Scientist: The target is a BLUF domain-containing protein, with this sequence: MPHTLCYVSSAKSSLTDLDIDHLFRVNKRNNTKYGISGILVYNYGNFLQILEGDKQTIYFLFEKISQDSRHNNIIKLIDASTDEHIFEGYDSGFVIVENSKKLNQLKKYLDWVKEAELNTVDKIINIVENFIVKK

The starting minibinder is: SDDDDNKIITLVATAVLPLNGVEVEAETTKKVKRSQFKPGKMVVVSKTITNSKGETKEIQLLFMKLGDRVVVFVIPYGLVLSAKAEEVEN

The predicted pose of the binder on its target:
């Protein structure tokens, strides 16, 4: 069953850049291994992650993510069945977004998605845009 | 530095939310210590909204500081387009 889960969380303040890079590599490897598309965004000490794919697989991965000691304050923003996969065609299917160049590329992709897939993805796009927009 | 961490700030959010087809204006304020609301921290406020027909719903407002911005998410609505948030020093 197609499903989308979106959560935010806080990175532990003690994490080094290497710890965070390791977290990125493991997350991408696991999601790719299990056929999950989506994004993991790191910005201003917080994570936002979107998982698209099979419901049971997403819940399995989210249980592991929830036990990861490298972040806390994990809060689900979306947990719903969807027929639309926003990020399936984005780059390699699952993308780590951790610098301004990738943030800008993601913003441009979201602008394209808004023109193509109105109403059914508005919540997801709005959450991501608010998480990544800089002032 | 340590005195700044103990300073009380007020988180303010407003939103217009649909409840059973009727729009409800919600306004929330929460006083917290500066140490509780910095980049990498989150504050959650629970609230019951009531529409003009007397129907109620429990919501949670999640405040995050992203750089210099204050962002609010309204659970279970996700991000509400009308939602605005700010912090006010006392």
């Amino acid at each position: 069953m197609p499903h989308t889960l979106c959560y935010v969380s806080s990175a532990k303040s003690s994490l080094t850049d290497l710890d965070i890079d390791h977290l990125f590599r493991v997350n991408k490897r696991n999601n790719t291994k299990y056929g999950i598309s989506g994004i993991l965004v790191y910005n201003y000490g917080n994570f936002l992650q979107i998982l698209e794919g099979d419901k049971q697989t997403i819940y399995f991965l989210f249980e592991k993510i929830s036990q990861d000691s490298r972040h806390n304050n994990i809060i689900k923003l979306i947990d719903a069945s969807t027929d639309e996969h926003i990020f399936e065609g984005y780059d390699s299917g699952f993308v780590i977004v951790e610098n301004s160049k990738k943030l800008n590329q993601l913003k441009k992709y979201l602008d394209w998605v808004k023109e193509a897939e109105l109403n059914t993805v508005d919540k997801i796009i709005n959450i991501v845009e608010n998480f990544i927009v800089k002032k | 530095s340590d005195d700044d961490d103990n300073k009380i700030i007020t988180l303010v959010a407003t939103a217009v939310l649909p409840l059973n087809g009727v729009e409800v204006e919600a306004e929330t304020t929460k006083k917290v210590k500066r140490s509780q609301f910095k980049p990498g921290k989150m504050v959650v406020v629970s609230k019951t909204i009531t529409n003009s027909k007397g129907e109620t719903k429990e919501i949670q407002l999640l405040f995050m500081k992203l750089g210099d911005r204050v962002v609010v998410f309204v659970i279970p609505y996700g991000l509400v387009l009308s939602a605005k948030a700010e912090e006010v020093e006392n």

Colleague: All the structures and binding effects here are computed predictions, not laboratory measurements.

Scientist: What does histidine in place of the binder's Met64 do?

Colleague: The mutant scores below the starting design, which remains the incumbent. Met64, on strand 4, rests against the target's Val8 and Asn46, whereas the histidine mutant has no reliable docking position. A polar ring probably fits less well than a flexible, greasy chain.

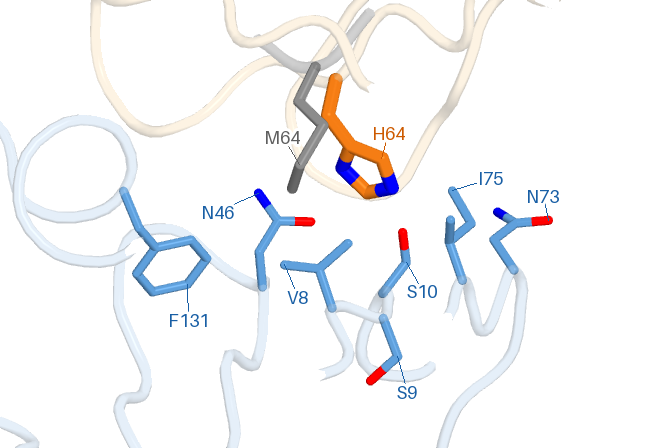
Histidine in place of Met64 near the target's Val8 and Asn46, with the old side chain gray, the new one orange and target residues blue. Dashes in these pictures mark polar contacts in a single prediction; the description keeps to bonds found in a majority of the models.

Scientist: And phenylalanine in place of Leu66, on the same strand?

Colleague: It scores above the incumbent and replaces it. Phenylalanine keeps leucine's contacts with the target's Asn46 and Phe131 and also reaches Tyr44, so a broader ring seems to suit this aromatic patch. Elsewhere, binder Met42 meets target Ile75, and the backbone of binder Lys65 hydrogen-bonds to target Asn46.

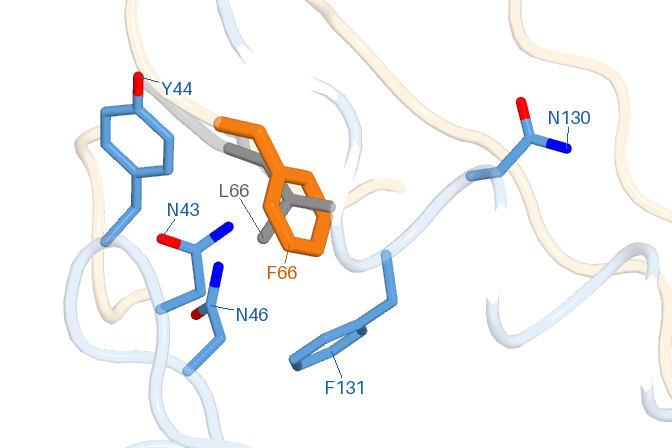
Phenylalanine in place of Leu66, beside the target's Tyr44, Asn46 and Phe131.

Scientist: What about lysine in place of Ala83, on strand 6?

Colleague: This mutant scores above the incumbent and is carried forward. Neither residue touches the target consistently, so the contacts don't explain the gain.

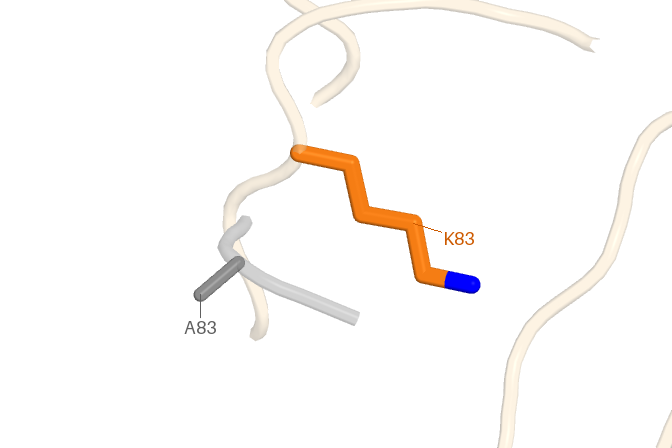
Lysine in place of Ala83 in superimposed models, with no target residue close enough to draw.

Scientist: Aspartate in place of Glu55, on strand 4?

Colleague: That scores below the incumbent, so glutamate stays. The mutation shortens the side chain and keeps its charge, but neither version has a lasting target contact to account for the drop.

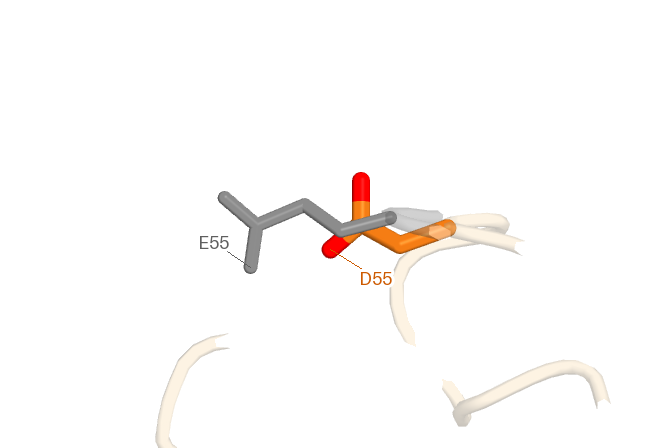
Aspartate in place of Glu55, with no target residue close enough to draw.

Scientist: How does tyrosine in place of Phe73, on strand 5, fare?

Colleague: It scores about level with the incumbent and isn't kept. Both rings lie against the target's Leu77 and Ile127. Tyrosine adds a hydrogen bond to that isoleucine's backbone, but binder Lys65 loses its bond to target Asn46, and the two effects may cancel.

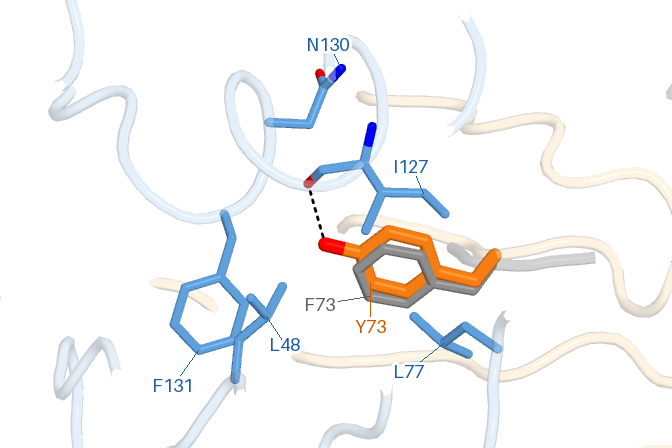
Tyrosine in place of Phe73, beside the target's Leu77 and Ile127.

Scientist: And histidine in place of Gly40, in a loop?

Colleague: The mutant scores below the incumbent and is dropped. Glycine makes a backbone-to-backbone hydrogen bond with the target's Tyr44. Histidine instead bonds to the backbone of target Ala11 and leans on Ala11, Ser13 and Gly45. Those contacts apparently don't make up for the close backbone approach that glycine allows.

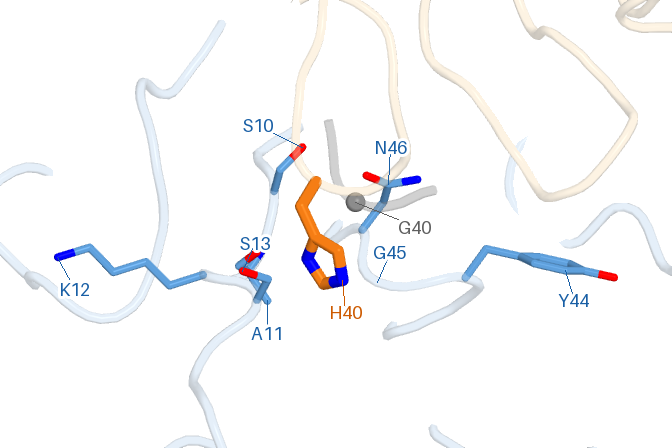
Histidine in place of Gly40, among the target's Ala11, Ser13, Tyr44 and Gly45.

Scientist: Suppose we combine tyrosine in place of Phe73, methionine in place of Pro76 and alanine in place of Ser82?

Colleague: Together they score above the incumbent, and all three are kept. Tyr73 again bonds to the backbone of target Ile127, while position 76 has no steady target contact before or after. On strand 6, serine only grazed the target's Asn130, but alanine nestles against Asn126 and Asn130 and bonds to Asn126 through its backbone.

Binder Arg69 also gains a bond to the backbone of target Asn130, binder Val80 shifts from Asn130 to target Leu77, and binder Met42 leaves target Ile75. Closer seating of strand 6 may help, though no single mutation can take the credit.

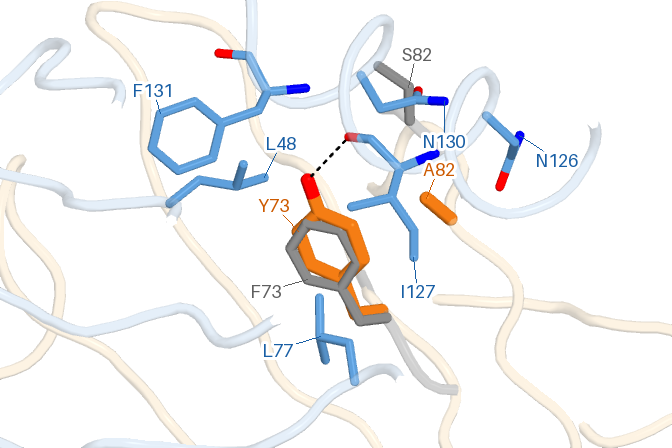
Tyrosine in place of Phe73 and alanine in place of Ser82, near the target's Leu77, Asn126, Ile127 and Asn130.

Scientist: What about phenylalanine in place of Leu61, proline in place of Tyr77 and proline in place of Lys84?

Colleague: This set scores above the incumbent and takes over. Position 61 on strand 4 and position 77 in a loop have no steady target contact either way, and position 84 on strand 6 still just brushes target Asn130. Binder Ala82 gains a backbone hydrogen bond to that asparagine. The prolines might stiffen the binder in a helpful shape, but the three effects can't be separated.

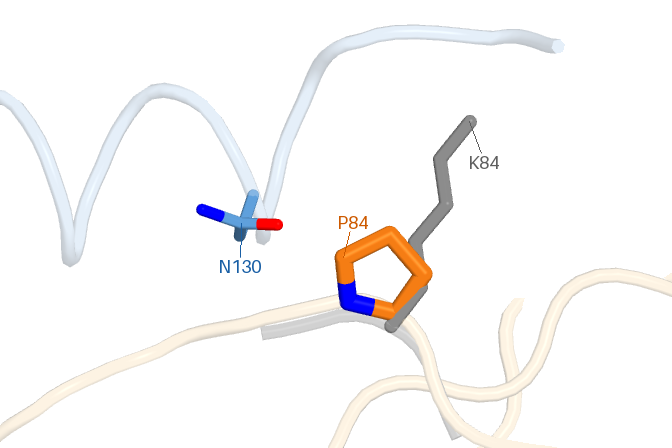
Proline in place of Lys84, near the target's Asn130.

Scientist: Asparagine in place of Met64, proline in place of Tyr73 and histidine in place of Leu81?

Colleague: The mutant scores far below the incumbent and is discarded. No trustworthy complex emerges. Met64 covered the target's Val8 and Asn46, Tyr73 covered its Leu77 and Ile127, and Leu81 lightly touched its Asn126. Losing nonpolar surface could be responsible, as could a proline interrupting strand 5's backbone hydrogen bonds.

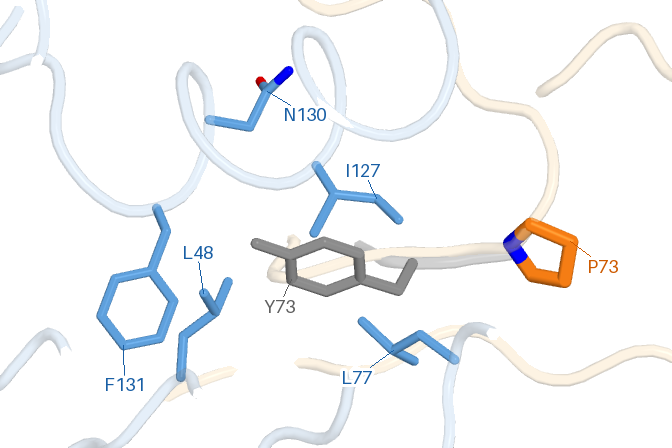
Proline in place of Tyr73, overlaid on the earlier pose near the target's Leu77 and Ile127.

Scientist: How about tryptophan in place of Val44, glutamate in place of Phe66 and glycine in place of Lys83?

Colleague: That scores far below the incumbent, which stands. The binder docks differently. On strand 3, valine only skimmed target Ile75, while tryptophan bonds to target Asn126 and presses on Ile127 and Asn130. Glu66 loses phenylalanine's contacts with the target's Asn43, Tyr44, Asn46 and Phe131, and Gly83 loses a faint one with Asn130. Putting a charge in the aromatic patch is one plausible cause.

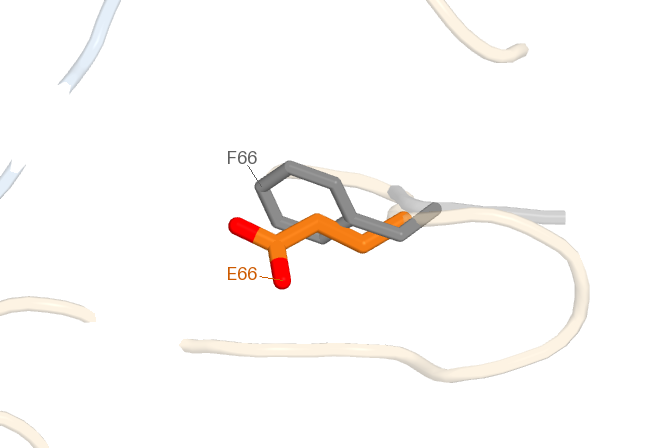
Glutamate in place of Phe66 in superimposed models, with no target residue close enough to draw.

Scientist: And isoleucine in place of Met42, phenylalanine in place of Leu62 and proline in place of Ala82?

Colleague: They score far below the incumbent, and none is kept. The placement becomes uncertain. Met42, in a loop, lay against the target's Val8 and Ser9, and Leu62, on strand 4, against its Ile75. Branching or added bulk could spoil those fits, and proline lacks the backbone NH that Ala82 can offer the target's asparagines.

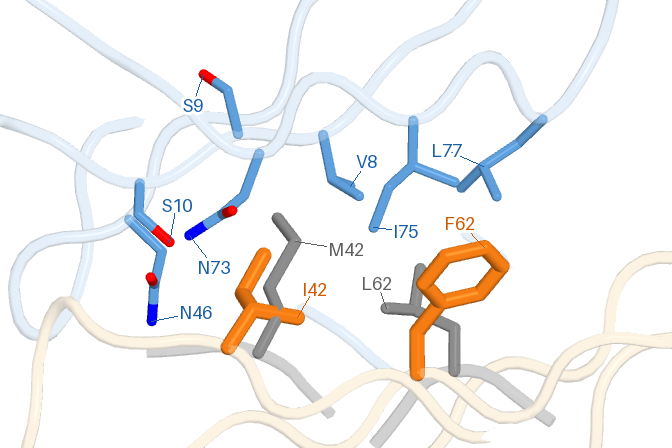
Isoleucine in place of Met42 and phenylalanine in place of Leu62, near the target's Val8, Ser9 and Ile75.

Scientist: What happens with leucine in place of Gly40, tyrosine in place of Phe66 and isoleucine in place of Tyr73?

Colleague: The mutant scores far below the incumbent and is set aside. The binder adopts another pose. Leu40 gives up glycine's backbone bonds to the target's Ser10 and Tyr44 and only grazes Asp122 and Lys123. Tyr66 leaves the aromatic patch to bond to the backbone of target Leu77, and Ile73 touches target Ile75 and Leu77 but loses Ile127. Crowding at position 40 would agree with the histidine result, though any of the three could contribute.

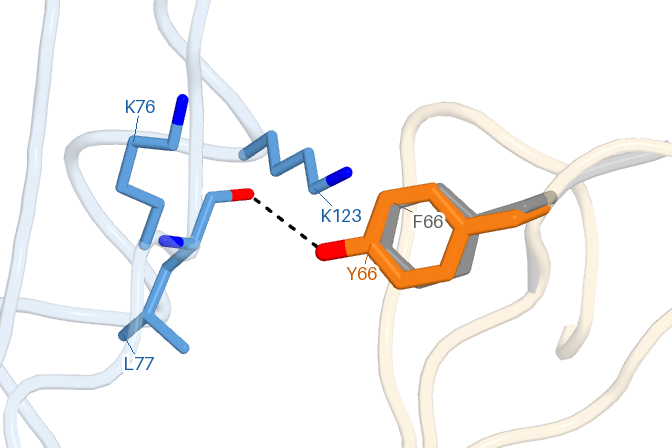
Tyrosine in place of Phe66 in superimposed models, near the target's Lys76, Leu77 and Lys123.

Scientist: Isoleucine in place of Ala82, alone?

Colleague: It scores far below the incumbent, so alanine stays. Isoleucine touches the target's Asn126, Ile127 and Asn130 but loses both backbone hydrogen bonds to the asparagines. Binder Phe66 also loses target Asn43, binder Arg69 its bond to the backbone of target Phe131, and binder Val71 its contact with Asn130. The larger side chain probably props strand 6 away from the target's helix.

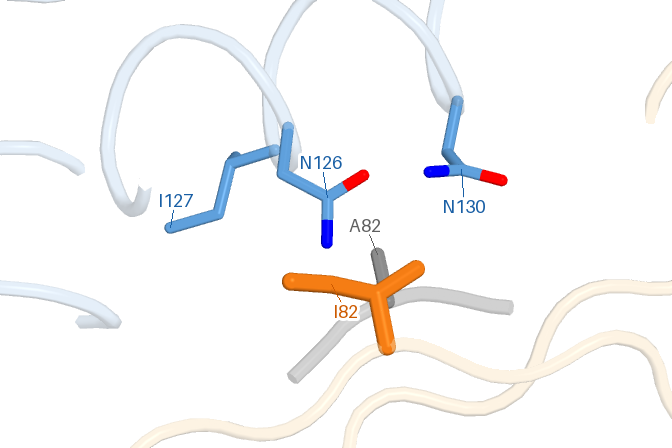
Isoleucine in place of Ala82, beside the target's Asn126, Ile127 and Asn130.

Scientist: What about tyrosine in place of each of Leu62, Phe66 and Val80?

Colleague: This mutant scores far below the incumbent and is rejected. It has no dependable pose. Leu62 fitted against the target's Ile75, Phe66 against its aromatic patch, and Val80, on strand 6, against its Leu77, Lys123 and Ile127. Each tyrosine adds bulk and a hydroxyl, which these sites may not accommodate.

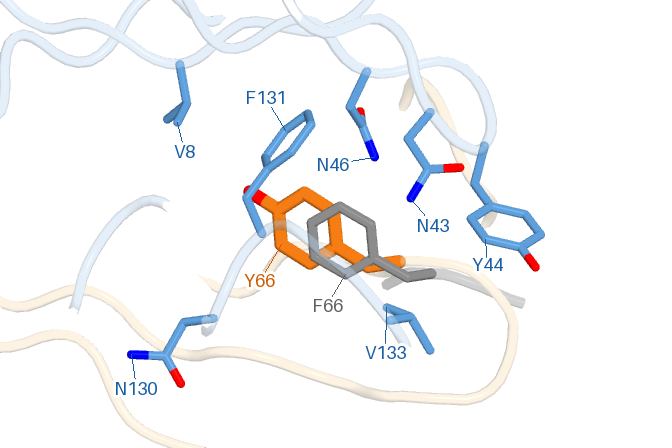
Tyrosine in place of Phe66, near the target's Asn43, Tyr44, Asn46 and Phe131.

Scientist: And aspartate in place of Met64?

Colleague: That scores far below the incumbent, and methionine stays. The binder settles elsewhere, trading contact with the target's Val8 and Asn46 for a salt bridge to its Lys123. As with histidine, the likely problem is a polar group where nonpolar packing is needed.

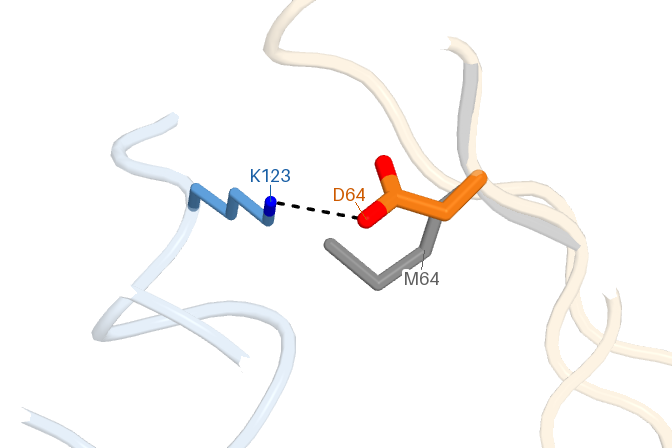
Aspartate in place of Met64 in superimposed models, with the target's Lys123.

Scientist: Valine in place of Ala82?

Colleague: It scores far below the incumbent and isn't adopted. Valine still touches the target's Asn126 and Asn130, but both backbone bonds disappear. Binder Phe66 again loses target Asn43, and binder Arg69 its bond to target Phe131. Even this smaller branched side chain seems too bulky.

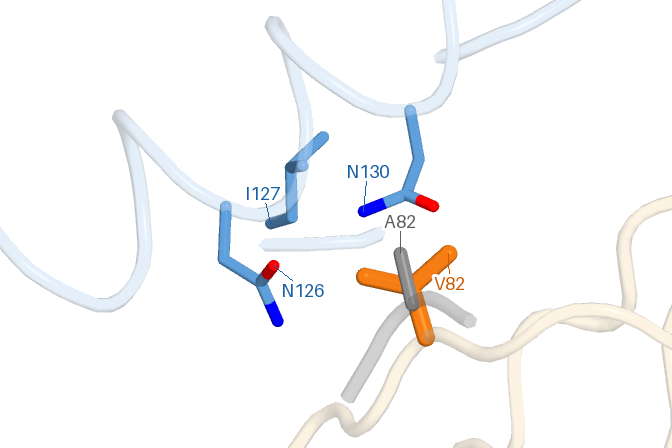
Valine in place of Ala82, beside the target's Asn126, Ile127 and Asn130.

Scientist: How does tyrosine in place of Val80 fare by itself?

Colleague: The mutant scores far below the incumbent, so valine remains. Tyrosine keeps contact with the target's Lys123 and Ile127, trades Leu77 for Ile78, and bonds to the backbones of Lys123 and Ile124. Binder Ala82, however, loses its backbone bond to target Asn130, suggesting that the ring unseats strand 6.

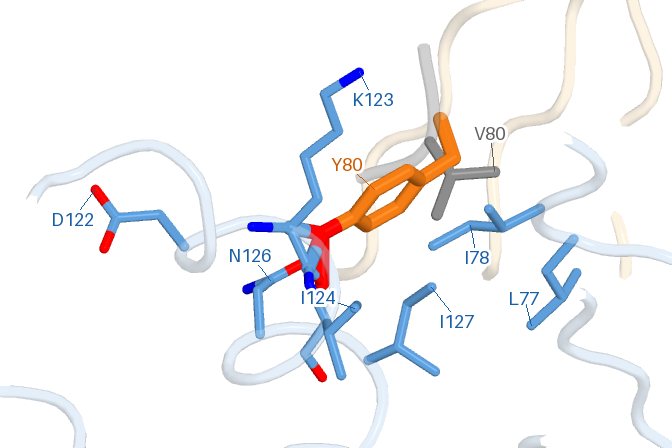
Tyrosine in place of Val80, among the target's Leu77, Ile78, Lys123, Ile124 and Ile127.

Scientist: Which design is best overall?

Colleague: The one carrying Phe61, Phe66, Tyr73, Met76, Pro77, Ala82, Lys83 and Pro84. It scores far above the starting design and has a confidently predicted interface. Its sequence is: SDDDDNKIITLVATAVLPLNGVEVEAETTKKVKRSQFKPGKMVVVSKTITNSKGETKEIQFLFMKFGDRVVVYVIMPGLVLAKPAEEVEN

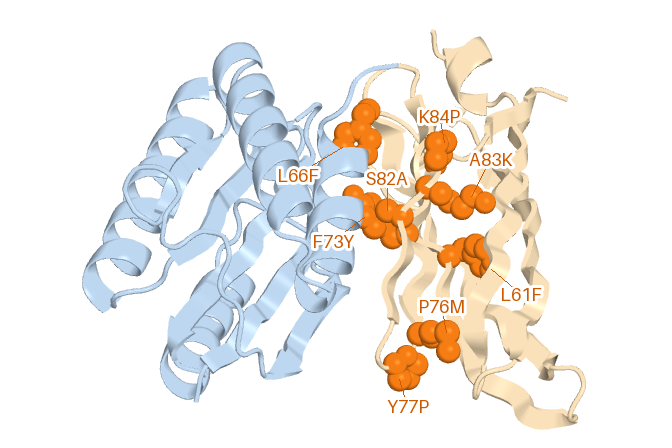
The final complex, with the target pale blue, the binder pale orange and side chains that differ from the start as orange spheres.

Scientist: So what does this target want from a binder?

Colleague: The predictions favor nonpolar packing framed by backbone hydrogen bonds. They prefer phenylalanine at binder position 66 against the target's Tyr44, Asn46 and Phe131, and methionine at 64 against its Val8 and Asn46. At 73, either phenylalanine or tyrosine covers target Leu77 and Ile127. Binder Met42 and Leu62 add packing on the target's strands, though neither was changed alone, and binder Lys65 and Arg69 supply hydrogen bonds.

Where the chains come close, the predictions favor small residues: glycine at 40 by the target's Ser10 and Tyr44, valine at 80 by its Leu77 and Ile127, and alanine at 82 by its Asn126 and Asn130. They argue against polar or charged groups at 64, branching at 82, and bulk at 40 or 80, where new side-chain contacts come at the expense of backbone bonds.